# Mutating a minibinder against a Tepidimonas propeptide domain

The target is the peptidase propeptide and YPEB domain protein from Tepidimonas.

Target sequence: MALALTIAWPLAQADRALDHRRAREAVLAGEIRPLAEILQRVQPLLDGEIIATELEREHGRWVYEFKVLRSDGRVVEWSVDAREGNVLKTEVKRGKR

Starting binder sequence: SEEERVERLLRLYERFRRRLSPRERRRLRENFGPFFSDRQIARMLLRYRRETGLSPEEVMEEFRFFNELGVPGFFIPFPPPE

Co-folded model of the target and the binder:
């Protein structure tokens, strides 16, 4: 048990380093636009405060995910194409912090 | 307390900003200024630190990397916090 947990942590760090390399390559190739450009397009559509941002690879594309805290306490996750800036999906998450 | 931890990281973030070149500070304003306060950035960095297990110094260097790219969405869901 303890050995498996120890091994999993180094693999998780290697995955993050790989994600950094992939992100850099994607930015240089124009597959990921800067966050500011994406937010200028989508932020007027968001109804709340952005409390987290993520950049992920899904089905061969890069996706910005934003967690938005609404005034009613709900958290809504927005998935936005990182190249084109179009909204792909919205999903209500469990509310609160 | 959580507020004390955010305040401590905010102070580290402020020191980190002073070490940036003028070009890097300009990019930081362009990337984050219209959208996030310094306190919001510090809160996101604290969450990232907890999710990754990185030291505060390592977190700041990762933020510097992403600021250079203009893509600060680095909150990776690996592995469990603390």
């Amino acid at each position: 048990m303890a050995l498996a947990l120890t091994i999993a942590w180094p693999l998780a760090q290697a995955d993050r380093a790989l994600d950094h390399r992939r992100a850099r390559e994607a930015v240089l190739a124009g597959e990921i636009r800067p966050l500011a450009e994406i937010l200028q397009r989508v932020q007027p559509l968001l109804d709340g405060e952005i409390i987290a941002t993520e950049l992920e690879r899904e089905h061969g594309r890069w996706v910005y995910e934003f967690k938005v805290l609404r005034s009613d306490g709900r958290v809504v996750e927005w998935s936005v194409d990182a190249r084109e800036g179009n909204v792909l999906k919205t999903e209500v998450k469990r509310g609160k912090r | 307390s959580e507020e004390e931890r955010v305040e401590r990281l905010l102070r580290l973030y402020e020191r980190f900003r002073r070490r940036l070149s003028p070009r890097e500070r300009r990019r930081l304003r362009e990337n984050f200024g219209p959208f996030f306060s310094d306190r919001q950035i510090a809160r996101m960095l604290l969450r990232y630190r907890r999710e990754t297990g990185l030291s505060p110094e390592e977190v700041m260097e990762e933020f510097r990397f992403f600021n250079e790219l203009g893509v600060p969405g680095f909150f990776i869901p690996f592995p469990p916090p603390e």

Every structure and every effect described here is computed, not measured: each effect rests on how a structure prediction model scores the interface.

## 1. E62Y, F66I, F75L

Binder Glu62 and Phe66 sit on helix 4, where both touch target His20; Glu62 also forms a salt bridge with target Arg16 and a hydrogen bond to His20. Phe75, in a binder loop, lies against target Glu54. The triple mutant comes out behind the parent sequence in the prediction, and the parent stays. The model finds no reliable placement for it, so there are no new contacts to read. Losing the negative charge opposite Arg16 may contribute, though the three mutations cannot be separated.

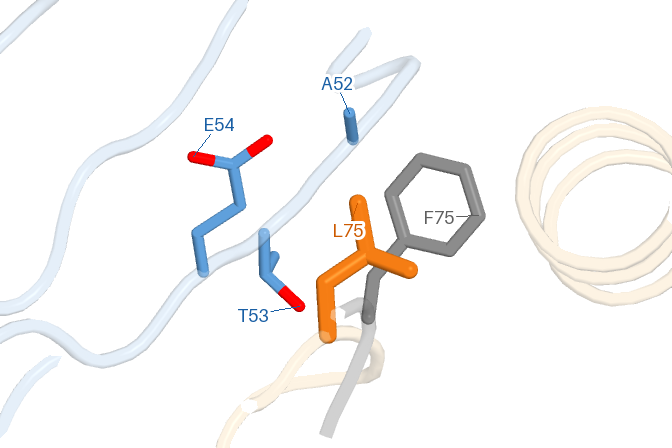
F75L near target Ala52, Thr53 and Glu54, with the old side chain in gray, the new one in orange and the target in blue. The close-ups each come from a single predicted structure, whose polar contacts are dashed; only those that persist from model to model count as bonds in the text.

## 2. F35L, E62D, F66L

Phe35 is a binder loop residue resting on target Ala36, Leu39 and Gln43. Glu62 and Phe66 are again the helix 4 pair at target Arg16 and His20; Asp keeps the charge of Glu on a shorter side chain. This mutant is strongly disfavored by the calculation, and none of it is kept. Its pose is too uncertain to show what replaces the old contacts. One plausible factor is the loss of two aromatic rings at once.

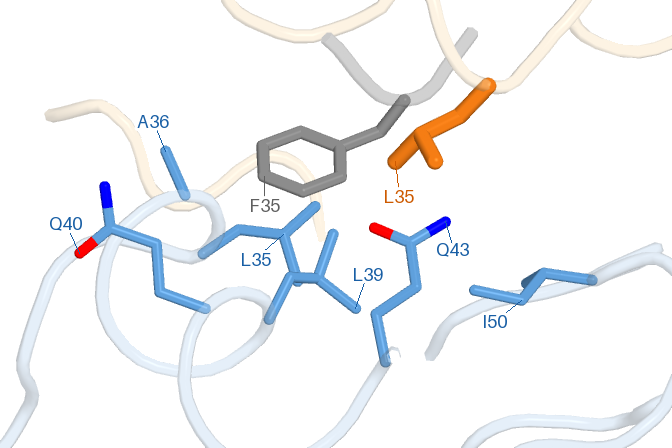
F35L near target Leu35, Ala36, Leu39, Gln40, Gln43 and Ile50.

## 3. E30Y, E62Q, L69M

Glu30, on binder helix 2, makes only marginal contact with target Ala36. Glu62 holds target Arg16 and His20, and Leu69, further along helix 4, covers target Arg24. The prediction places this mutant behind the parent sequence, which remains in use. Tyr30 does gain contact with target Ala36 and a hydrogen bond to target Gln40, and Met69 moves to target Val27, but Gln62 has no steady partner and the whole pose shifts. Gln is close to Glu in size but uncharged, so the lost salt bridge probably matters.

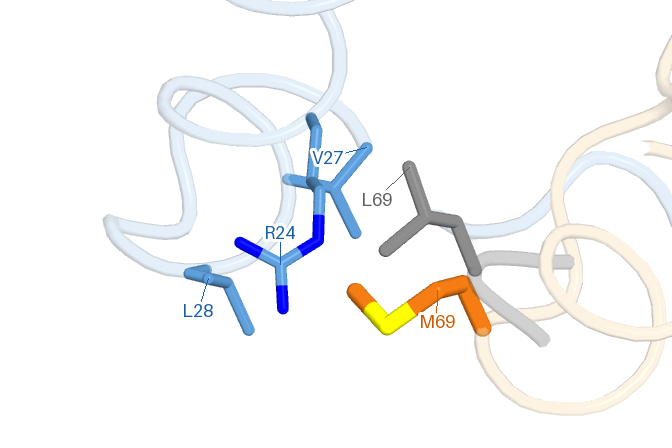
L69M near target Arg24, Val27 and Leu28.

## 4. I76R

Ile76 lies in the binder's C-terminal loop and just grazes target Asp19. This single mutation is favored by the calculation, and the mutant becomes the new parent sequence. Arg76 lies against target Glu54 and Glu56 and forms salt bridges with both, although target Lys67, of like charge, is close by. The likely reason is simple: a positive side chain suits an acidic patch better than a greasy one.

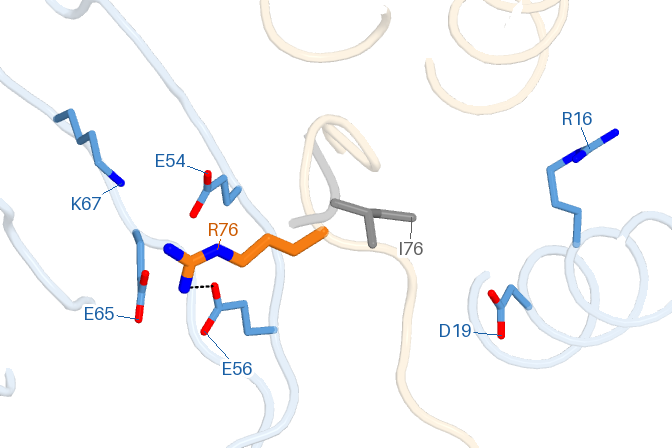
I76R near target Arg16, Asp19, Glu54, Glu56, Glu65 and Lys67.

## 5. E30I, V71A, R76S

Glu30 still has little contact with target Ala36. Val71, a binder loop residue, sits against target Leu55, and Arg76 carries the salt bridges to target Glu54 and Glu56. The mutant falls far behind in the prediction, so the parent sequence is unchanged. No dependable pose emerges. Ser76 cannot supply the positive charge, which probably hurts, but V71A also trims a hydrophobic contact and the shares are unknown.

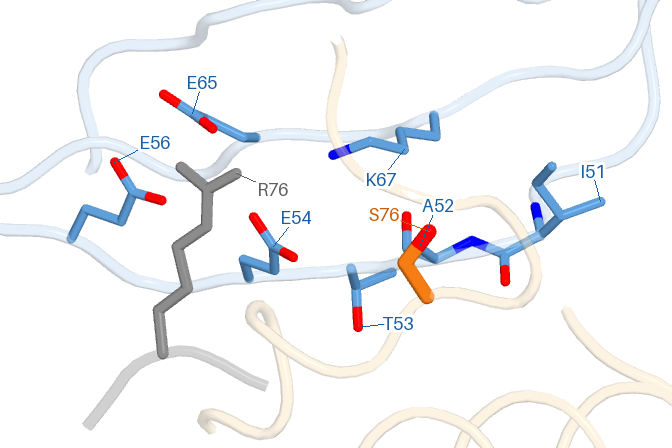
R76S laid onto the parent pose, near target Ile51, Ala52, Thr53, Glu54, Glu56, Glu65 and Lys67.

## 6. F35M

Here Phe35 is tested alone. In the parent sequence it touches target Ala36, Leu39, Gln40 and Gln43. The mutant comes out behind, and Phe35 is retained. Met35 still reaches target Leu39 and Gln43 but loses Ala36 and Gln40. Met is hydrophobic too, so the likely shortfall is the broad, flat face of an aromatic ring.

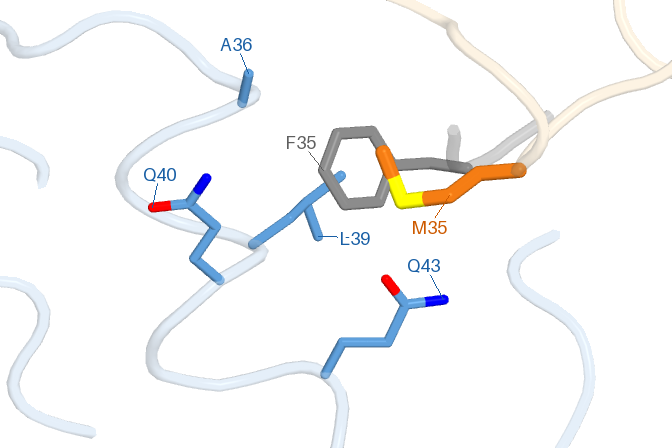
F35M near target Ala36, Leu39, Gln40 and Gln43.

## 7. V71I, G73A, P77S

All three positions are in the binder's C-terminal loop. Val71 touches target Leu55, Gly73 has no steady contact, and Pro77 only brushes target Asp19. The calculation favors this mutant, and all three mutations are carried forward. Ile71 now meets target Val27 as well as Leu55, Ser77 forms a hydrogen bond to target Asp19, and Ala73 still touches nothing steadily. The larger hydrophobic side chain at 71 may help, but no variant isolates it from the other two.

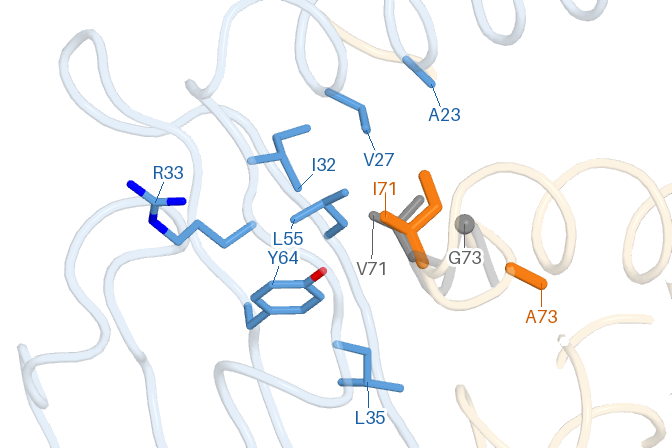
V71I and G73A near target Ala23, Val27, Ile32, Arg33, Leu35, Leu55 and Tyr64.

## 8. E51K

Glu51, on binder helix 3, has no steady contact with the target. Reversing its charge leaves the mutant level with the parent sequence, and it is not adopted. Lys51 forms a salt bridge with target Glu54, yet binder Arg76 loses its own salt bridges to Glu54 and Glu56. The likely reading is a trade, with one positive charge standing in for another at the same acidic patch.

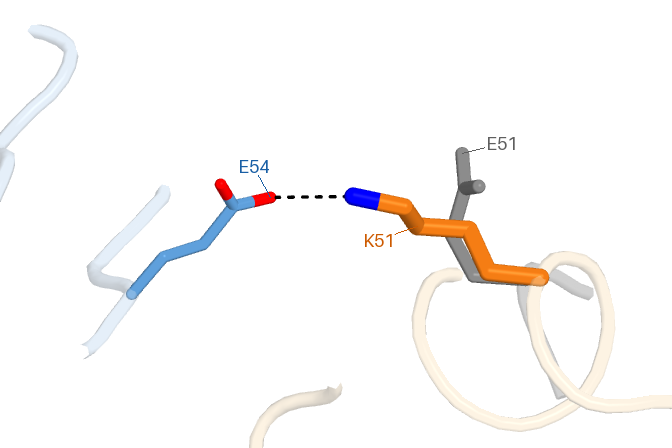
E51K near target Glu54.

## 9. N31L, P72A, P81F

Asn31, on helix 2, hardly meets target Ala36, and Pro81, near the binder's C-terminus, meets nothing steadily. Pro72 is the busy one: this loop residue lies against target Leu35, Thr53 and Tyr64. The mutant ends up far behind in the prediction, and the parent sequence stands. With no trustworthy pose, the new contacts are unknown. The small side chain of Ala72 would probably fill less of that pocket, but the other two mutations could also be to blame.

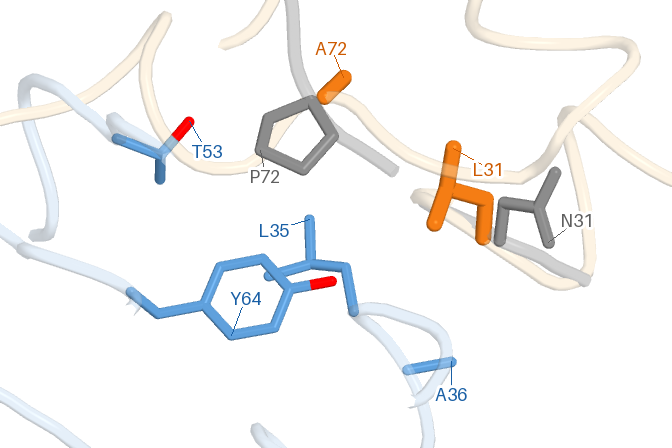
P72A and N31L laid onto the parent pose, near target Leu35, Ala36, Thr53 and Tyr64.

## 10. R47Y

Arg47, on binder helix 3, lies against target Ala52 and Lys67, and its charge matches that of the lysine. The mutant scores neither ahead nor behind, so Arg47 stays for now. Tyr47 keeps both contacts and adds target Glu54, including a hydrogen bond, while removing the like-charge pairing. On paper that looks like an improvement; the contacts do not explain why the prediction is unmoved.

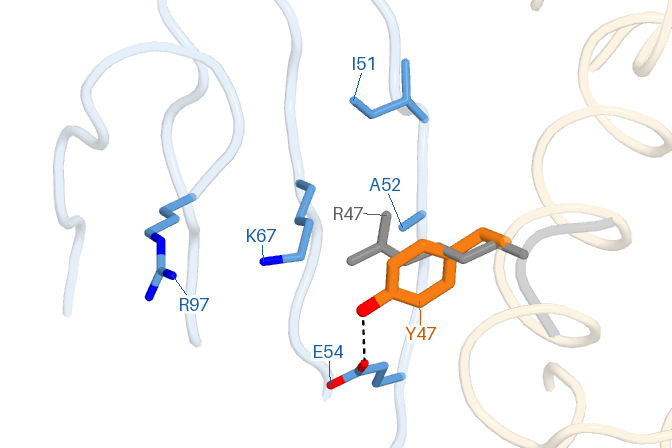
R47Y near target Ile51, Ala52, Glu54, Lys67 and Arg97.

## 11. F78Y

Phe78, in the C-terminal loop, makes only slight contact with target Asp19 and Arg22. Adding a hydroxyl group makes no real difference to the calculation, and the parent sequence is kept. Tyr78 has no steady target contact. A side chain this loosely engaged probably has little influence either way.

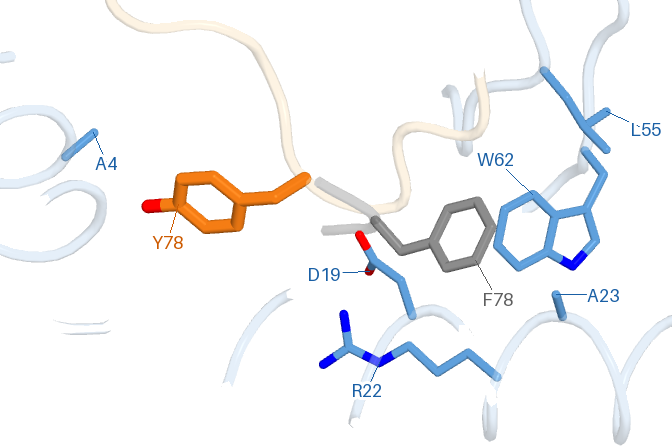
F78Y near target Ala4, Asp19, Arg22, Ala23, Leu55 and Trp62.

## 12. R47Y, P72V, F75P

R47Y returns with two loop mutations. Arg47 touches target Ala52 and Lys67, Pro72 touches Leu35, Thr53 and Tyr64, and Phe75 touches Glu54. The mutant finishes about even with the parent sequence and is set aside. Tyr47 again gains target Glu54, but Val72 keeps only Thr53 and Pro75 just grazes Asp19. Elsewhere, binder Glu68 gains a salt bridge with target Arg24, while Ser77 loses its hydrogen bond to Asp19. Gains and losses seem to offset each other.

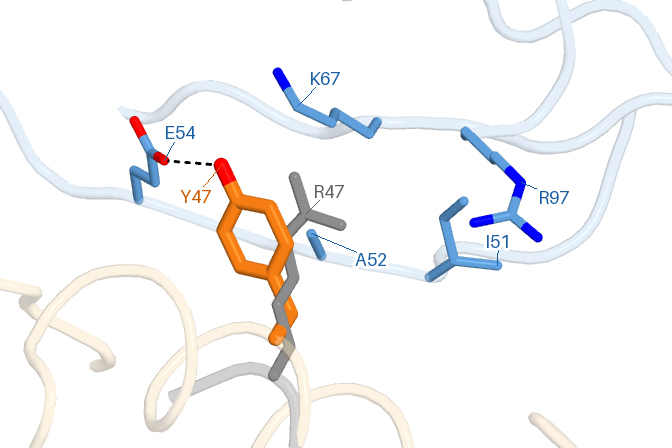
R47Y near target Ile51, Ala52, Glu54, Lys67 and Arg97.

## 13. R47Y, E51K, F66Y

Two mutations already seen alone are now joined by F66Y. Arg47 touches target Ala52 and Lys67, Glu51 has no steady contact, and Phe66 sits on target His20. The combination comes out ahead in the prediction, and all three mutations enter the parent sequence. Tyr47 gains target Glu54, Tyr66 keeps His20 and adds Ala23, and Lys51 only skims Glu54. Since R47Y and E51K each made no difference alone, F66Y or the combination is probably responsible; F66Y was never tested by itself.

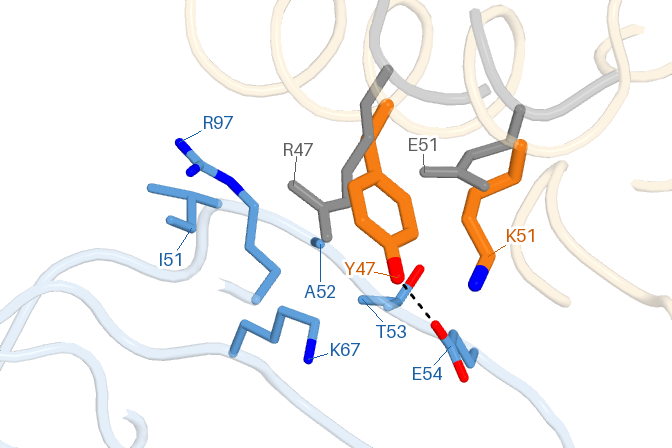
R47Y and E51K near target Ile51, Ala52, Thr53, Glu54, Lys67 and Arg97.

## 14. F36K, F65Y, S77A

Phe36, a binder loop residue, covers target Leu39 and Ile50. Phe65, on helix 4, touches target His20 and Arg24, and Ser77 now rests on target Trp62. The calculation strongly disfavors this mutant, and the parent sequence is untouched. No confident pose is available. A charged lysine facing Leu39 and Ile50 is the likeliest problem, though the group was not split.

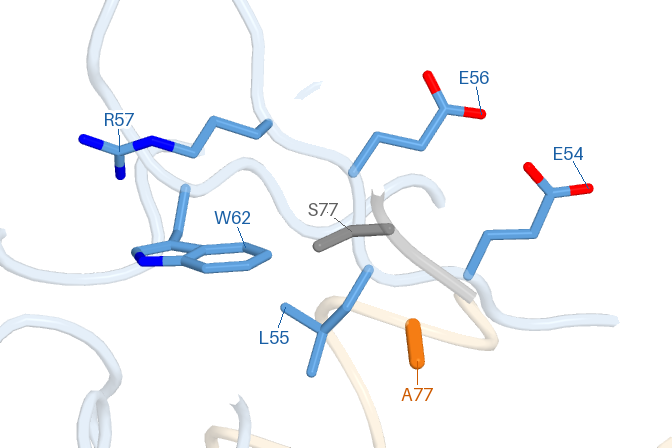
S77A laid onto the parent pose, near target Glu54, Leu55, Glu56, Arg57 and Trp62.

## 15. E62N, G70L, F74L

Glu62 pairs with target Arg16 and His20. Gly70, in the loop after helix 4, forms a backbone-to-backbone hydrogen bond with target Leu35, and Phe74 lies against target Glu54. This mutant drops far behind in the prediction and nothing is kept. Its placement is unreliable. Asn62 is neutral and cannot form the salt bridge, which probably contributes alongside whatever the two loop mutations do.

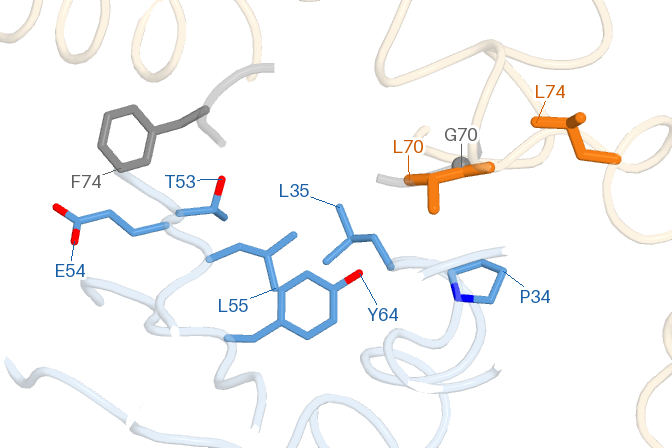
F74L and G70L laid onto the parent pose, near target Pro34, Leu35, Thr53, Glu54, Leu55 and Tyr64.

## 16. Y47R, F65H, Y66F

Two positions revert here. Tyr47 touches target Ala52, Glu54 and Lys67, Tyr66 touches His20 and Ala23, and Phe65 touches His20 and Arg24. The mutant is disfavored, and the parent sequence holds. Arg47, Lys51 and Arg76 all form salt bridges with target Glu54, but Phe66 loses Ala23 and His65 hardly meets His20. The smaller, more polar histidine is probably a poor substitute for phenylalanine, although the reversions may also count.

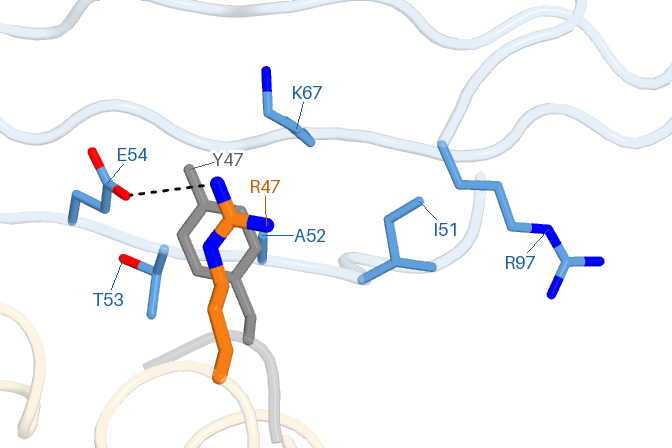
Y47R near target Ile51, Ala52, Thr53, Glu54, Lys67 and Arg97.

## 17. Y47R, P72V, R76L

Tyr47 has the contacts just described, Pro72 sits on target Leu35, Thr53 and Tyr64, and Arg76 now only grazes target Asp19 and Leu55. The prediction puts this mutant behind the parent sequence, which is retained. Arg47 gains a salt bridge with target Glu54 but again sits near Lys67; Val72 loses Tyr64, and Leu76 settles on Leu55. Several contacts are gained as others go, so the contacts alone do not explain the result.

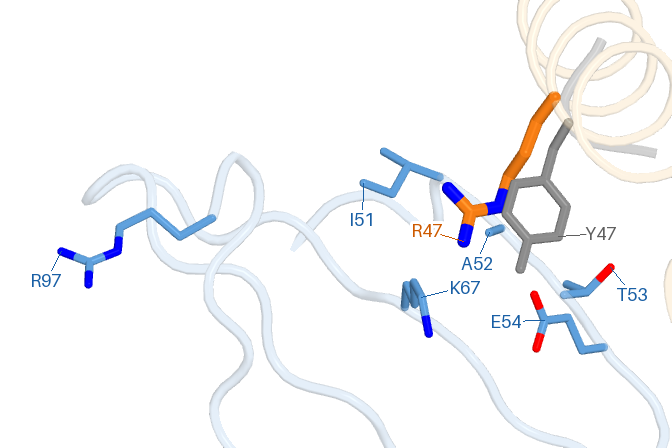
Y47R near target Ile51, Ala52, Thr53, Glu54, Lys67 and Arg97.

## What this target wants from a binder

The best design overall is the R47Y, E51K, F66Y mutant, which also carries I76R, V71I, G73A and P77S. It is predicted to be far ahead of the starting sequence.

Final binder sequence: SEEERVERLLRLYERFRRRLSPRERRRLRENFGPFFSDRQIARMLLYYRRKTGLSPEEVMEEFRFYNELGIPAFFRSFPPPE

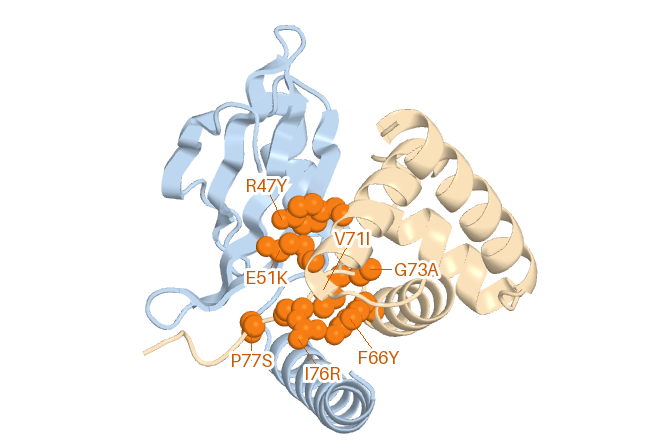
The whole final complex, with the target in pale blue, the binder in pale orange and the side chains changed from the start shown as orange spheres.

The clearest lessons come from single mutations. The predictions favor an aromatic ring at binder position 35, against target Ala36 and Leu39, where even Met falls short. They also favor Arg over Ile at position 76, near target Glu54 and Glu56.

Other lessons are less certain because mutations came together. Glu62 faces target Arg16 and His20, and every group replacing it, with Tyr, Asp, Gln or Asn, falls behind; keeping both its charge and its length looks prudent. Position 66 seems to want an aromatic side chain, with Tyr in the best design and Ile and Leu only in mutants that lose ground. Phe65 and Phe36 are also best left alone, and a charge at 36 looks especially risky. Ile suits position 71, while Ala appears only in a losing group.

Positions 47, 51 and 78 tolerate the single changes tried. The predictions therefore favor preserving the hydrophobic and aromatic core, placing positive charge near the target's glutamates, and avoiding smaller or neutral replacements at the anchoring positions.